# Editing a nanobody against a Bacillus cereus SLH domain protein

The starting design was a 118-residue nanobody modelled against an SLH domain-containing protein from Bacillus cereus.

Target: MGDEHGNFRPKATLTRTEMAQVLTNAFDLQAKGSHTFNDVSANSWAKNAISAIQTNGITAGIGDNKFGPSMKVKREQYAQFLYKAILHDMEQGQQ

Starting nanobody: QVQLVESGGGLVQPGGSLRLSCAASGFTIGDAIMNWYRQVPGQGLEWVTSIFLDGDTLYADSVKGRFTVSRDNPKSTVSLQMNSLKPEDTGVYYCMALDFSRPVSYHWGQGTQVTVSS

Folding the sequences together gives this model.
């Protein structure tokens, strides 16, 4: 089984897609359905991660049913992403 | 064995300064997004700042211009310089790592108390 990103080691500010994949992997998030964003390609390598963070309540996107997959993570979005992932993890008894 | 240990907290008067330190062991901080959070009395956990792998930084609006995050990869430390402190900055400050080493994981420190007395 290969890596989902190979040997991905981001050196710069992450895109929103990269953050979704990192959080999905770090917190072992499981998608509860498909995402509803209209700006994510059906062939996106991170389709499952984007579905996982949306359906677990980690993000509602950036408005207008958009996720912003190539956008850099803004301060408020990073804080919301990580905070929601932490709360999800606490609900599962992991700390 | 991963460990994050915060230090440098204490009692300071409004307008004062403190420098927090976070000593990391068991992983490479250059492969992590390093973060500061704070637990403010009567409120939930609040994100304060992050420093990314390439040195880019992000700050919460409430601390922008007053706080500066930095890191020293050879020494495995992250610092938070806090200037112009206010009573509302009172809280327990936690260092947190989103660690991109395999497997991707996260690590929390034990926290250090900062008290800004009015």
């Amino acid at each position: 089984m290969g890596d989902e990103h190979g040997n991905f080691r981001p050196k710069a500010t992450l895109t929103r897609t990269e953050m979704a994949q990192v959080l999905t992997n770090a917190f072992d998030l499981q998608a509860k359905g498909s995402h509803t964003f209209n700006d994510v390609s059906a062939n996106s390598w991170a389709k499952n991660a984007i579905s996982a963070i949306q359906t677990n309540g980690i993000t509602a996107g950036i408005g207008d049913n958009k996720f912003g997959p190539s956008m850099k993570v803004k301060r408020e979005q990073y804080a919301q992403f990580l905070y929601k992932a932490i709360l999800h993890d606490m609900e599962q008894g992991q700390q | 064995q991963v460990q994050l240990v915060e230090s440098g907290g204490g009692l300071v008067q409004p307008g004062g300064s403190l420098r927090l330190s976070c000593a990391a062991s068991g992983f490479t901080i250059g492969d992590a997004i390093m973060n500061w959070y704070r637990q403010v009395p009567g409120q939930g956990l609040e994100w304060v700042t992050s420093i990314f792998l390439d040195g880019d930084t992000l700050y919460a609006d409430s601390v922008k211009g007053r706080f500066t995050v930095s890191r020293d990869n050879p020494k495995s430390t992250v610092s938070l310089q806090m200037n112009s402190l206010k009573p509302e900055d009172t809280g327990v400050y936690y260092c947190m790592a989103l660690d991109f080493s395999r497997p991707v994981s996260y690590h929390w420190g034990q926290g250090t108390q900062v008290t800004v007395s009015s």

Numbering runs sequentially along each chain, without an antibody scheme. All structures and effects on binding were computed by structure prediction, not measured.

The nanobody's CDR1 and CDR2 met target R9 to A12, R75 and Y78, while CDR3 reached target P10, V22, A26, F27, L82 and D89. Framework residues Y37, W47 and W108 covered the target helix bearing A79, L82 and I86. Each variant was made from, and compared with, the best design so far, the incumbent. Edits always refer to the nanobody.

## 1. L53→W

L53, in CDR2, rested against target P10 and K11. With L53→W installed, the nanobody was predicted to bind about equally well. Tryptophan touched only target K11, so its bulk apparently bought little. The starting design remained the incumbent.

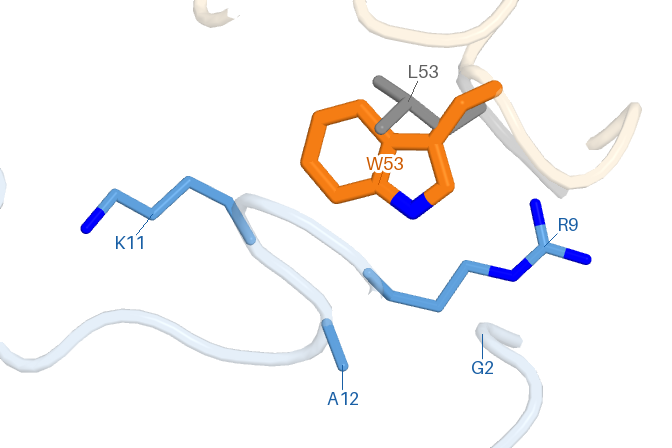
L53→W near target R9, K11 and A12, with the old binder laid onto the new pose, the old side chain gray, the new one orange and target residues blue. In every panel, a dashed line is a polar contact in that particular model; the description keeps to bonds found in a majority of the models.

## 2. I33→D

I33, in CDR1, packed against target Y78. Predicted binding went up with I33→D. Aspartate kept that packing and added a hydrogen bond to the tyrosine, plausibly outweighing the contact lost between nanobody M96 and target L82. This variant became the incumbent.

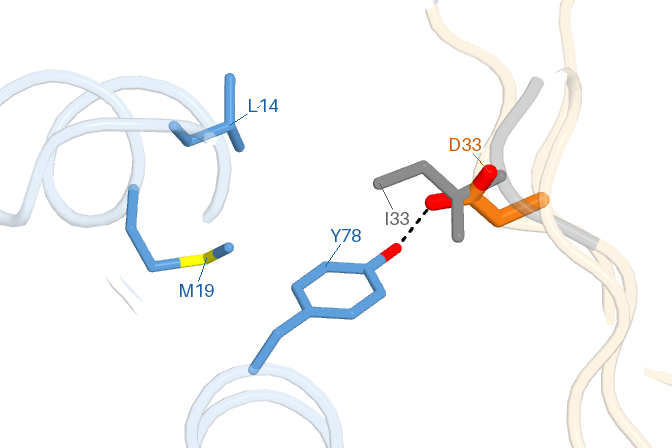
I33→D with target L14, M19 and Y78.

## 3. L98→W

L98, in CDR3, also lay against target Y78. In the L98→W variant, the modelled interaction was weakened, and the edit was dropped. Tryptophan reached target V22, L23, A26, F27, Y78 and L82, but nanobody F100 lost target V22 and nanobody V104 lost target N25. The large ring may have crowded its neighbours: more contacts need not mean a better fit.

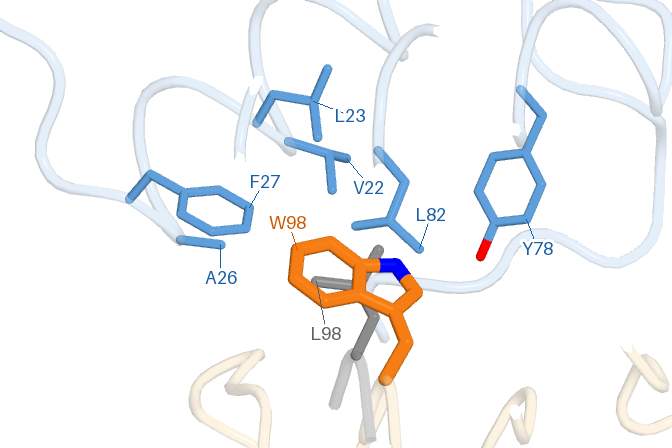
L98→W among target V22, L23, A26, F27, Y78 and L82.

## 4. L58→Q + F100→H

L58, in CDR2, touched target R75 and E76, and F100, in CDR3, touched target V22. Together the edits probably impaired binding severely, and no reliable pose emerged. Both made hydrophobic contacts more polar, but their effects could not be separated. Neither was kept.

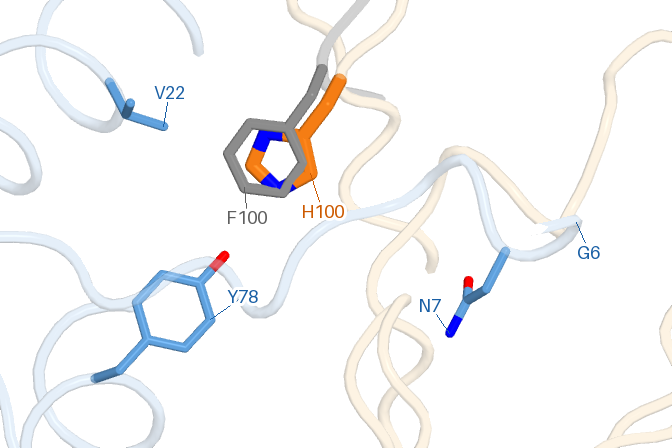
F100→H with target G6, N7, V22 and Y78.

## 5. L58→M

This edit changed only the leucine lying against target R75 and E76. Predicted binding by the L58→M variant trailed the incumbent's, so leucine stayed. Methionine touched the same residues, leaving the decline unexplained by contacts; perhaps the branched, less flexible leucine fitted better.

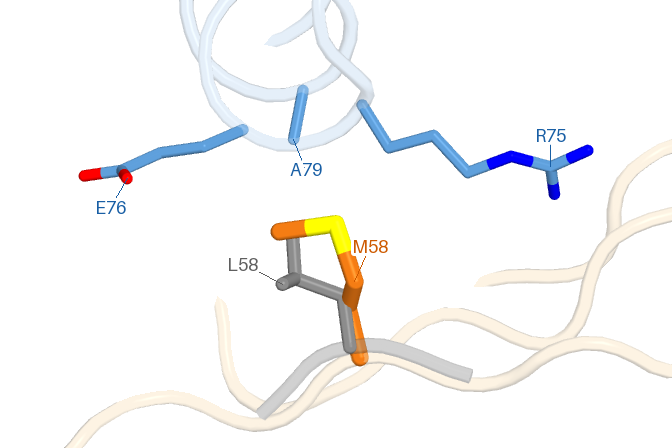
L58→M beside target R75, E76 and A79.

## 6. F52→Q + V104→F

F52, in CDR2, packed against target R75 and Y78, while V104, in CDR3, met target N25 and A26. Swapping in both edits left a far weaker predicted binder, which could not be placed with confidence and was discarded. Losing one ring or accommodating the other could have been responsible.

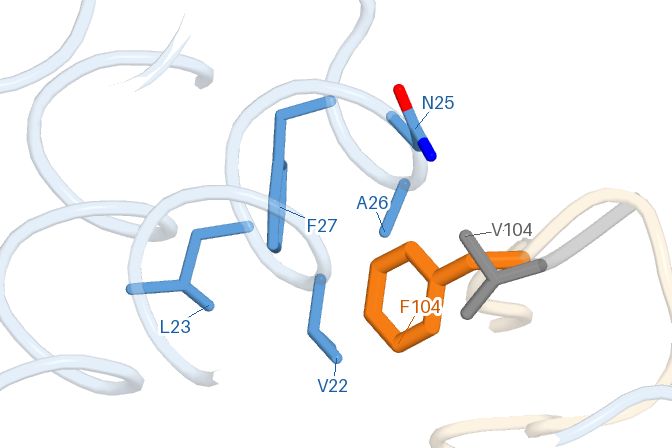
V104→F near target N25, A26 and F27, with the variant laid onto the earlier design's pose.

## 7. L53→M + L58→P

L53 now only grazed target P10, while L58 lay against target R75 and E76. With both edits installed, the nanobody was expected to be a far inferior binder and had no dependable pose. Proline may have disturbed the backbone, though it was not tested alone. The incumbent stood.

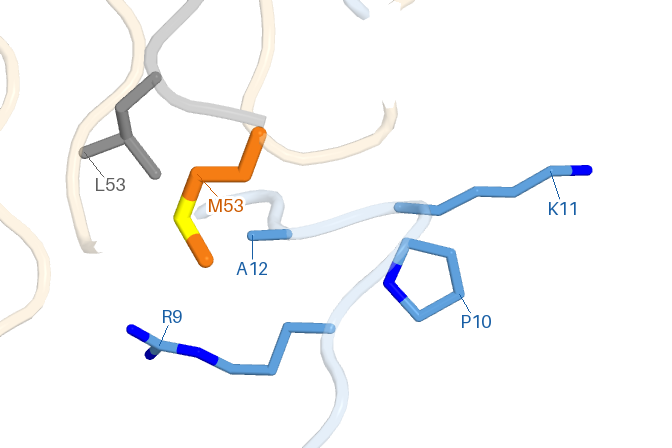
L53→M near target R9, P10, K11 and A12.

## 8. Y106→H

Y106, in CDR3, packed against target A26 and F27 and hydrogen-bonded to target D89. Computed binding rose with Y106→H, making this the incumbent. Histidine retained only the F27 contact, while nanobody F100 gained target F8. The smaller ring may have let the loop settle differently, but the contacts offered no clear explanation.

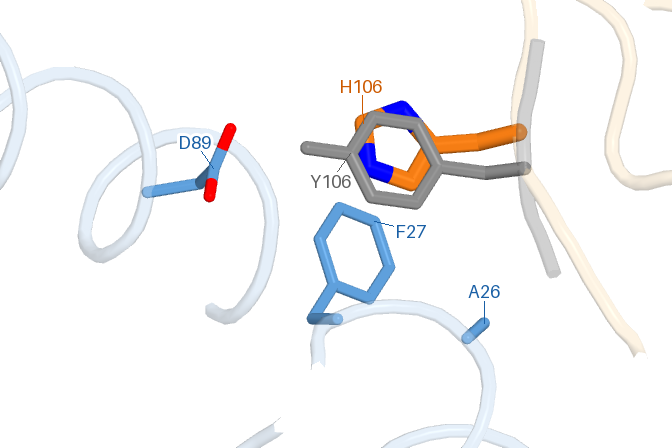
Y106→H with target A26, F27 and D89.

## 9. L53→I

L53 brushed target P10 and K11. In the L53→I variant, the predicted interaction was preserved, and the incumbent was unchanged. Isoleucine packed against target P10, and nanobody L98 picked up target L82. As with tryptophan, the result suggested a tolerant position at the interface's edge.

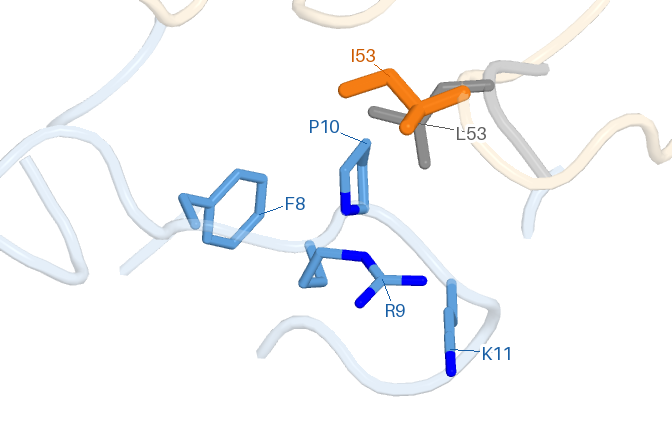
L53→I beside target F8, R9, P10 and K11.

## 10. L58→R

L58 sat against an oppositely charged pair, target R75 and E76. L58→R probably impaired binding and was not kept. Arginine touched both and formed a salt bridge with E76. Its charge near R75 may have offset that, although the result with neutral methionine suggested that leucine's shape also mattered.

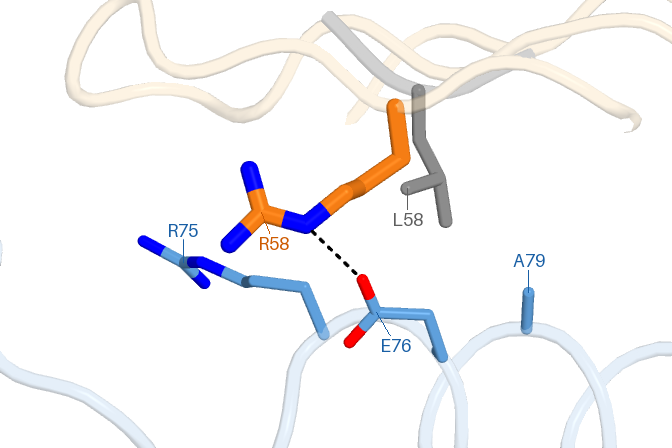
L58→R with target R75, E76 and A79.

## 11. F100→T

F100 contacted target F8, P10 and V22. Modelled binding by the F100→T variant fell far below the incumbent's, and phenylalanine stayed. Threonine lost those contacts and touched only target R9. A small polar side chain apparently could not cover this hydrophobic patch.

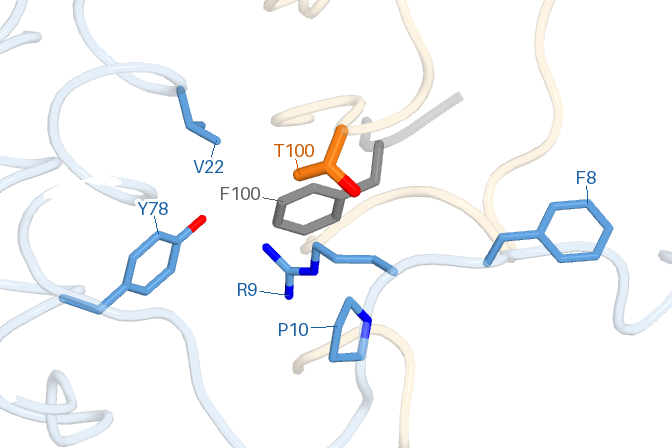
F100→T with target F8, R9, P10, V22 and Y78.

## 12. F52→D

F52 rested its ring against target R75 and Y78. Swapping in F52→D left a weaker predicted binder, which was set aside. Aspartate scarcely reached target R9 and R75, and nanobody D54 lost its salt bridge to R75. The ring's packing seemed worth more than another negative charge near these arginines.

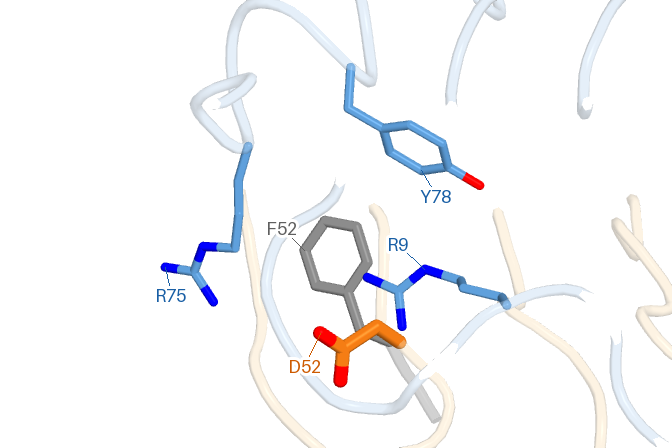
F52→D near target R9, R75 and Y78.

## 13. M96→A

M96, in CDR3, touched target L82 and I86. With M96→A installed, the nanobody was predicted to be an equivalent binder, so the incumbent remained. Alanine made no consistent contact, but nanobody L98 gained target L82 and framework L45 gained target L87 and M90, possibly compensating.

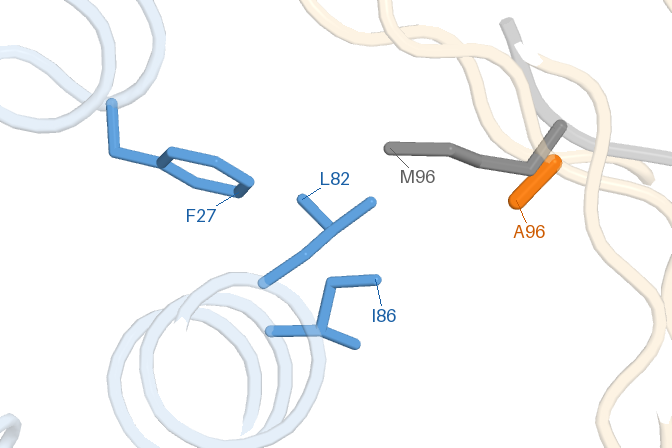
M96→A with target F27, L82 and I86.

## 14. F52→L + L58→F

These edits exchanged the side chains of F52, on target R75 and Y78, and L58, on target R75 and E76. Predicted binding dropped sharply, and neither was kept. L52 retained both partners, while F58 lost target E76. Both positions stayed hydrophobic, suggesting that shape mattered at one or both.

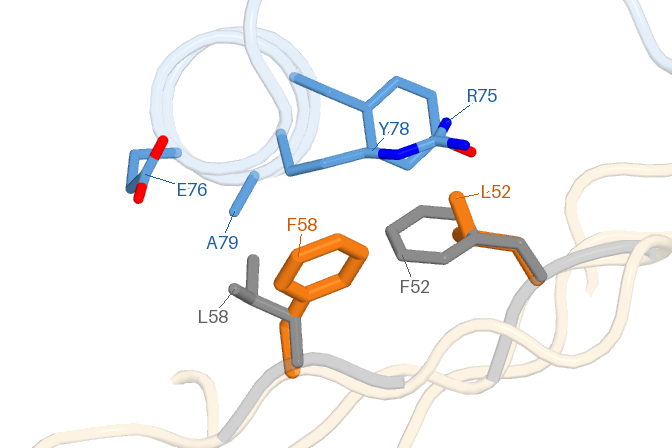
F52→L + L58→F with target R75, E76, Y78 and A79.

## 15. F52→V + S105→E

F52 bridged target R75 and Y78, whereas S105, in CDR3, only skimmed target A26. In the double variant, the computed interaction was greatly weakened, so the incumbent stood. Valine lost target R75, and glutamate remained marginal. Nanobody L58 also lost target E76, and L98 lost target Y78. Shrinking residue 52 may have loosened the packing, though glutamate could have contributed.

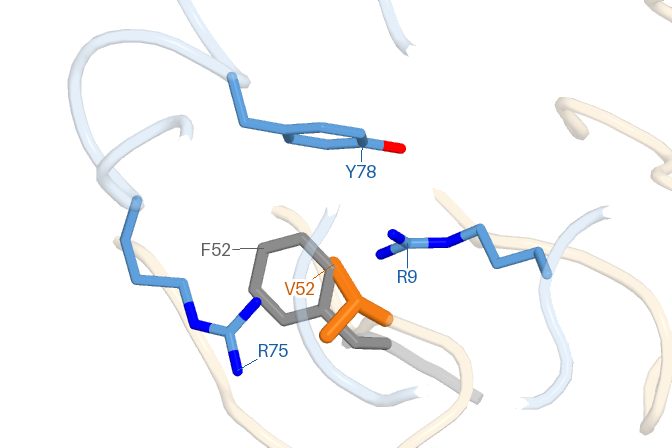
F52→V near target R9, R75 and Y78.

## 16. F52→L + D56→S

F52 packed against target R75 and Y78, and D56, also in CDR2, formed a salt bridge with that arginine. The pair of edits probably impaired binding and was dropped. Leucine touched only target Y78, while serine packed against and hydrogen-bonded to target R75. A new salt bridge from nanobody D33 to target R9 apparently did not make up for the looser hold on R75.

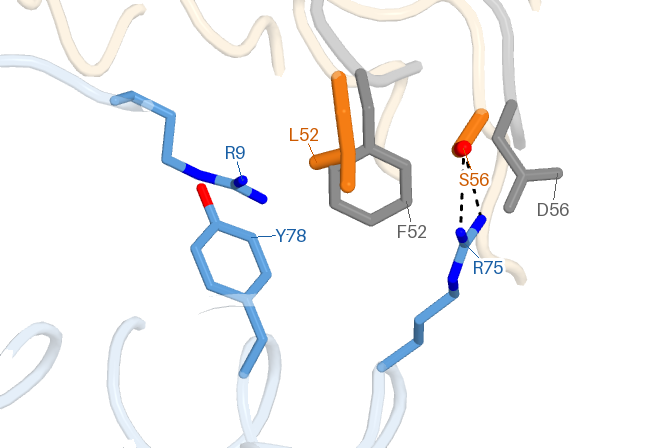
F52→L + D56→S with target R9, R75 and Y78.

## 17. L98→F + V104→E

In CDR3, L98 touched target Y78 and V104 touched target A26. Predicted binding by this variant surpassed the incumbent's, and both edits were kept. Phenylalanine spanned target V22, A26, Y78 and L82, while glutamate made no lasting contact. The pose shifted: nanobody F100 traded target F8 and P10 for L14, and W47 moved from target A79 to Y83. Phenylalanine may have filled space without the crowding suspected for tryptophan, but neither edit was tested alone.

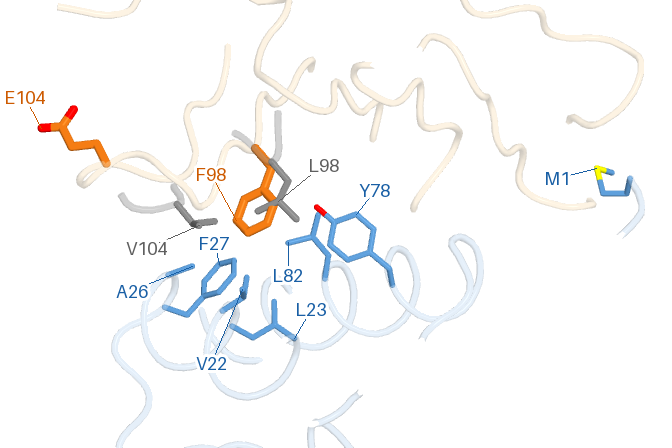
L98→F + V104→E with target V22, A26, F27, Y78 and L82.

## The final design and what the target wants

The best design carried I33→D + L98→F + V104→E + Y106→H. It had a confidently modelled interface and was predicted to bind far better than the start.

Final nanobody: QVQLVESGGGLVQPGGSLRLSCAASGFTIGDADMNWYRQVPGQGLEWVTSIFLDGDTLYADSVKGRFTVSRDNPKSTVSLQMNSLKPEDTGVYYCMAFDFSRPESHHWGQGTQVTVSS

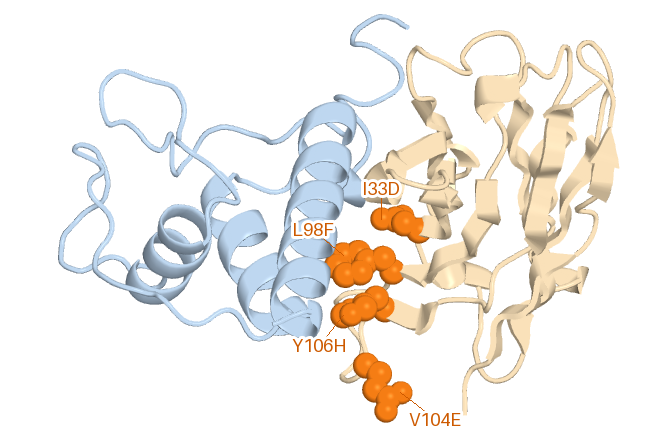
The whole final complex, with the target pale blue, the binder pale orange and side chains that differ from the start as orange spheres.

The predictions favored surrounding target Y78 with a hydrogen-bonding aspartate at nanobody position 33 and phenylalanines at 52 and 98, the last supported only alongside E104. Target R75 was best met by nanobody F52 and L58, with salt bridges from D54 and D56. Nanobody F100 covered target L14 and V22, and histidine was preferred to tyrosine at 106, beside target F27. Framework Y37, L45, W47 and W108 covered target Y83, I86 and M90, though none was varied.

Positions 53 and 96 tolerated the single edits tried. The predictions argued against replacing F52 or L58, putting a small polar residue at 100, or enlarging 98 to tryptophan. Overall, they favored well-fitted hydrophobic side chains, with polar partners added where packing was preserved.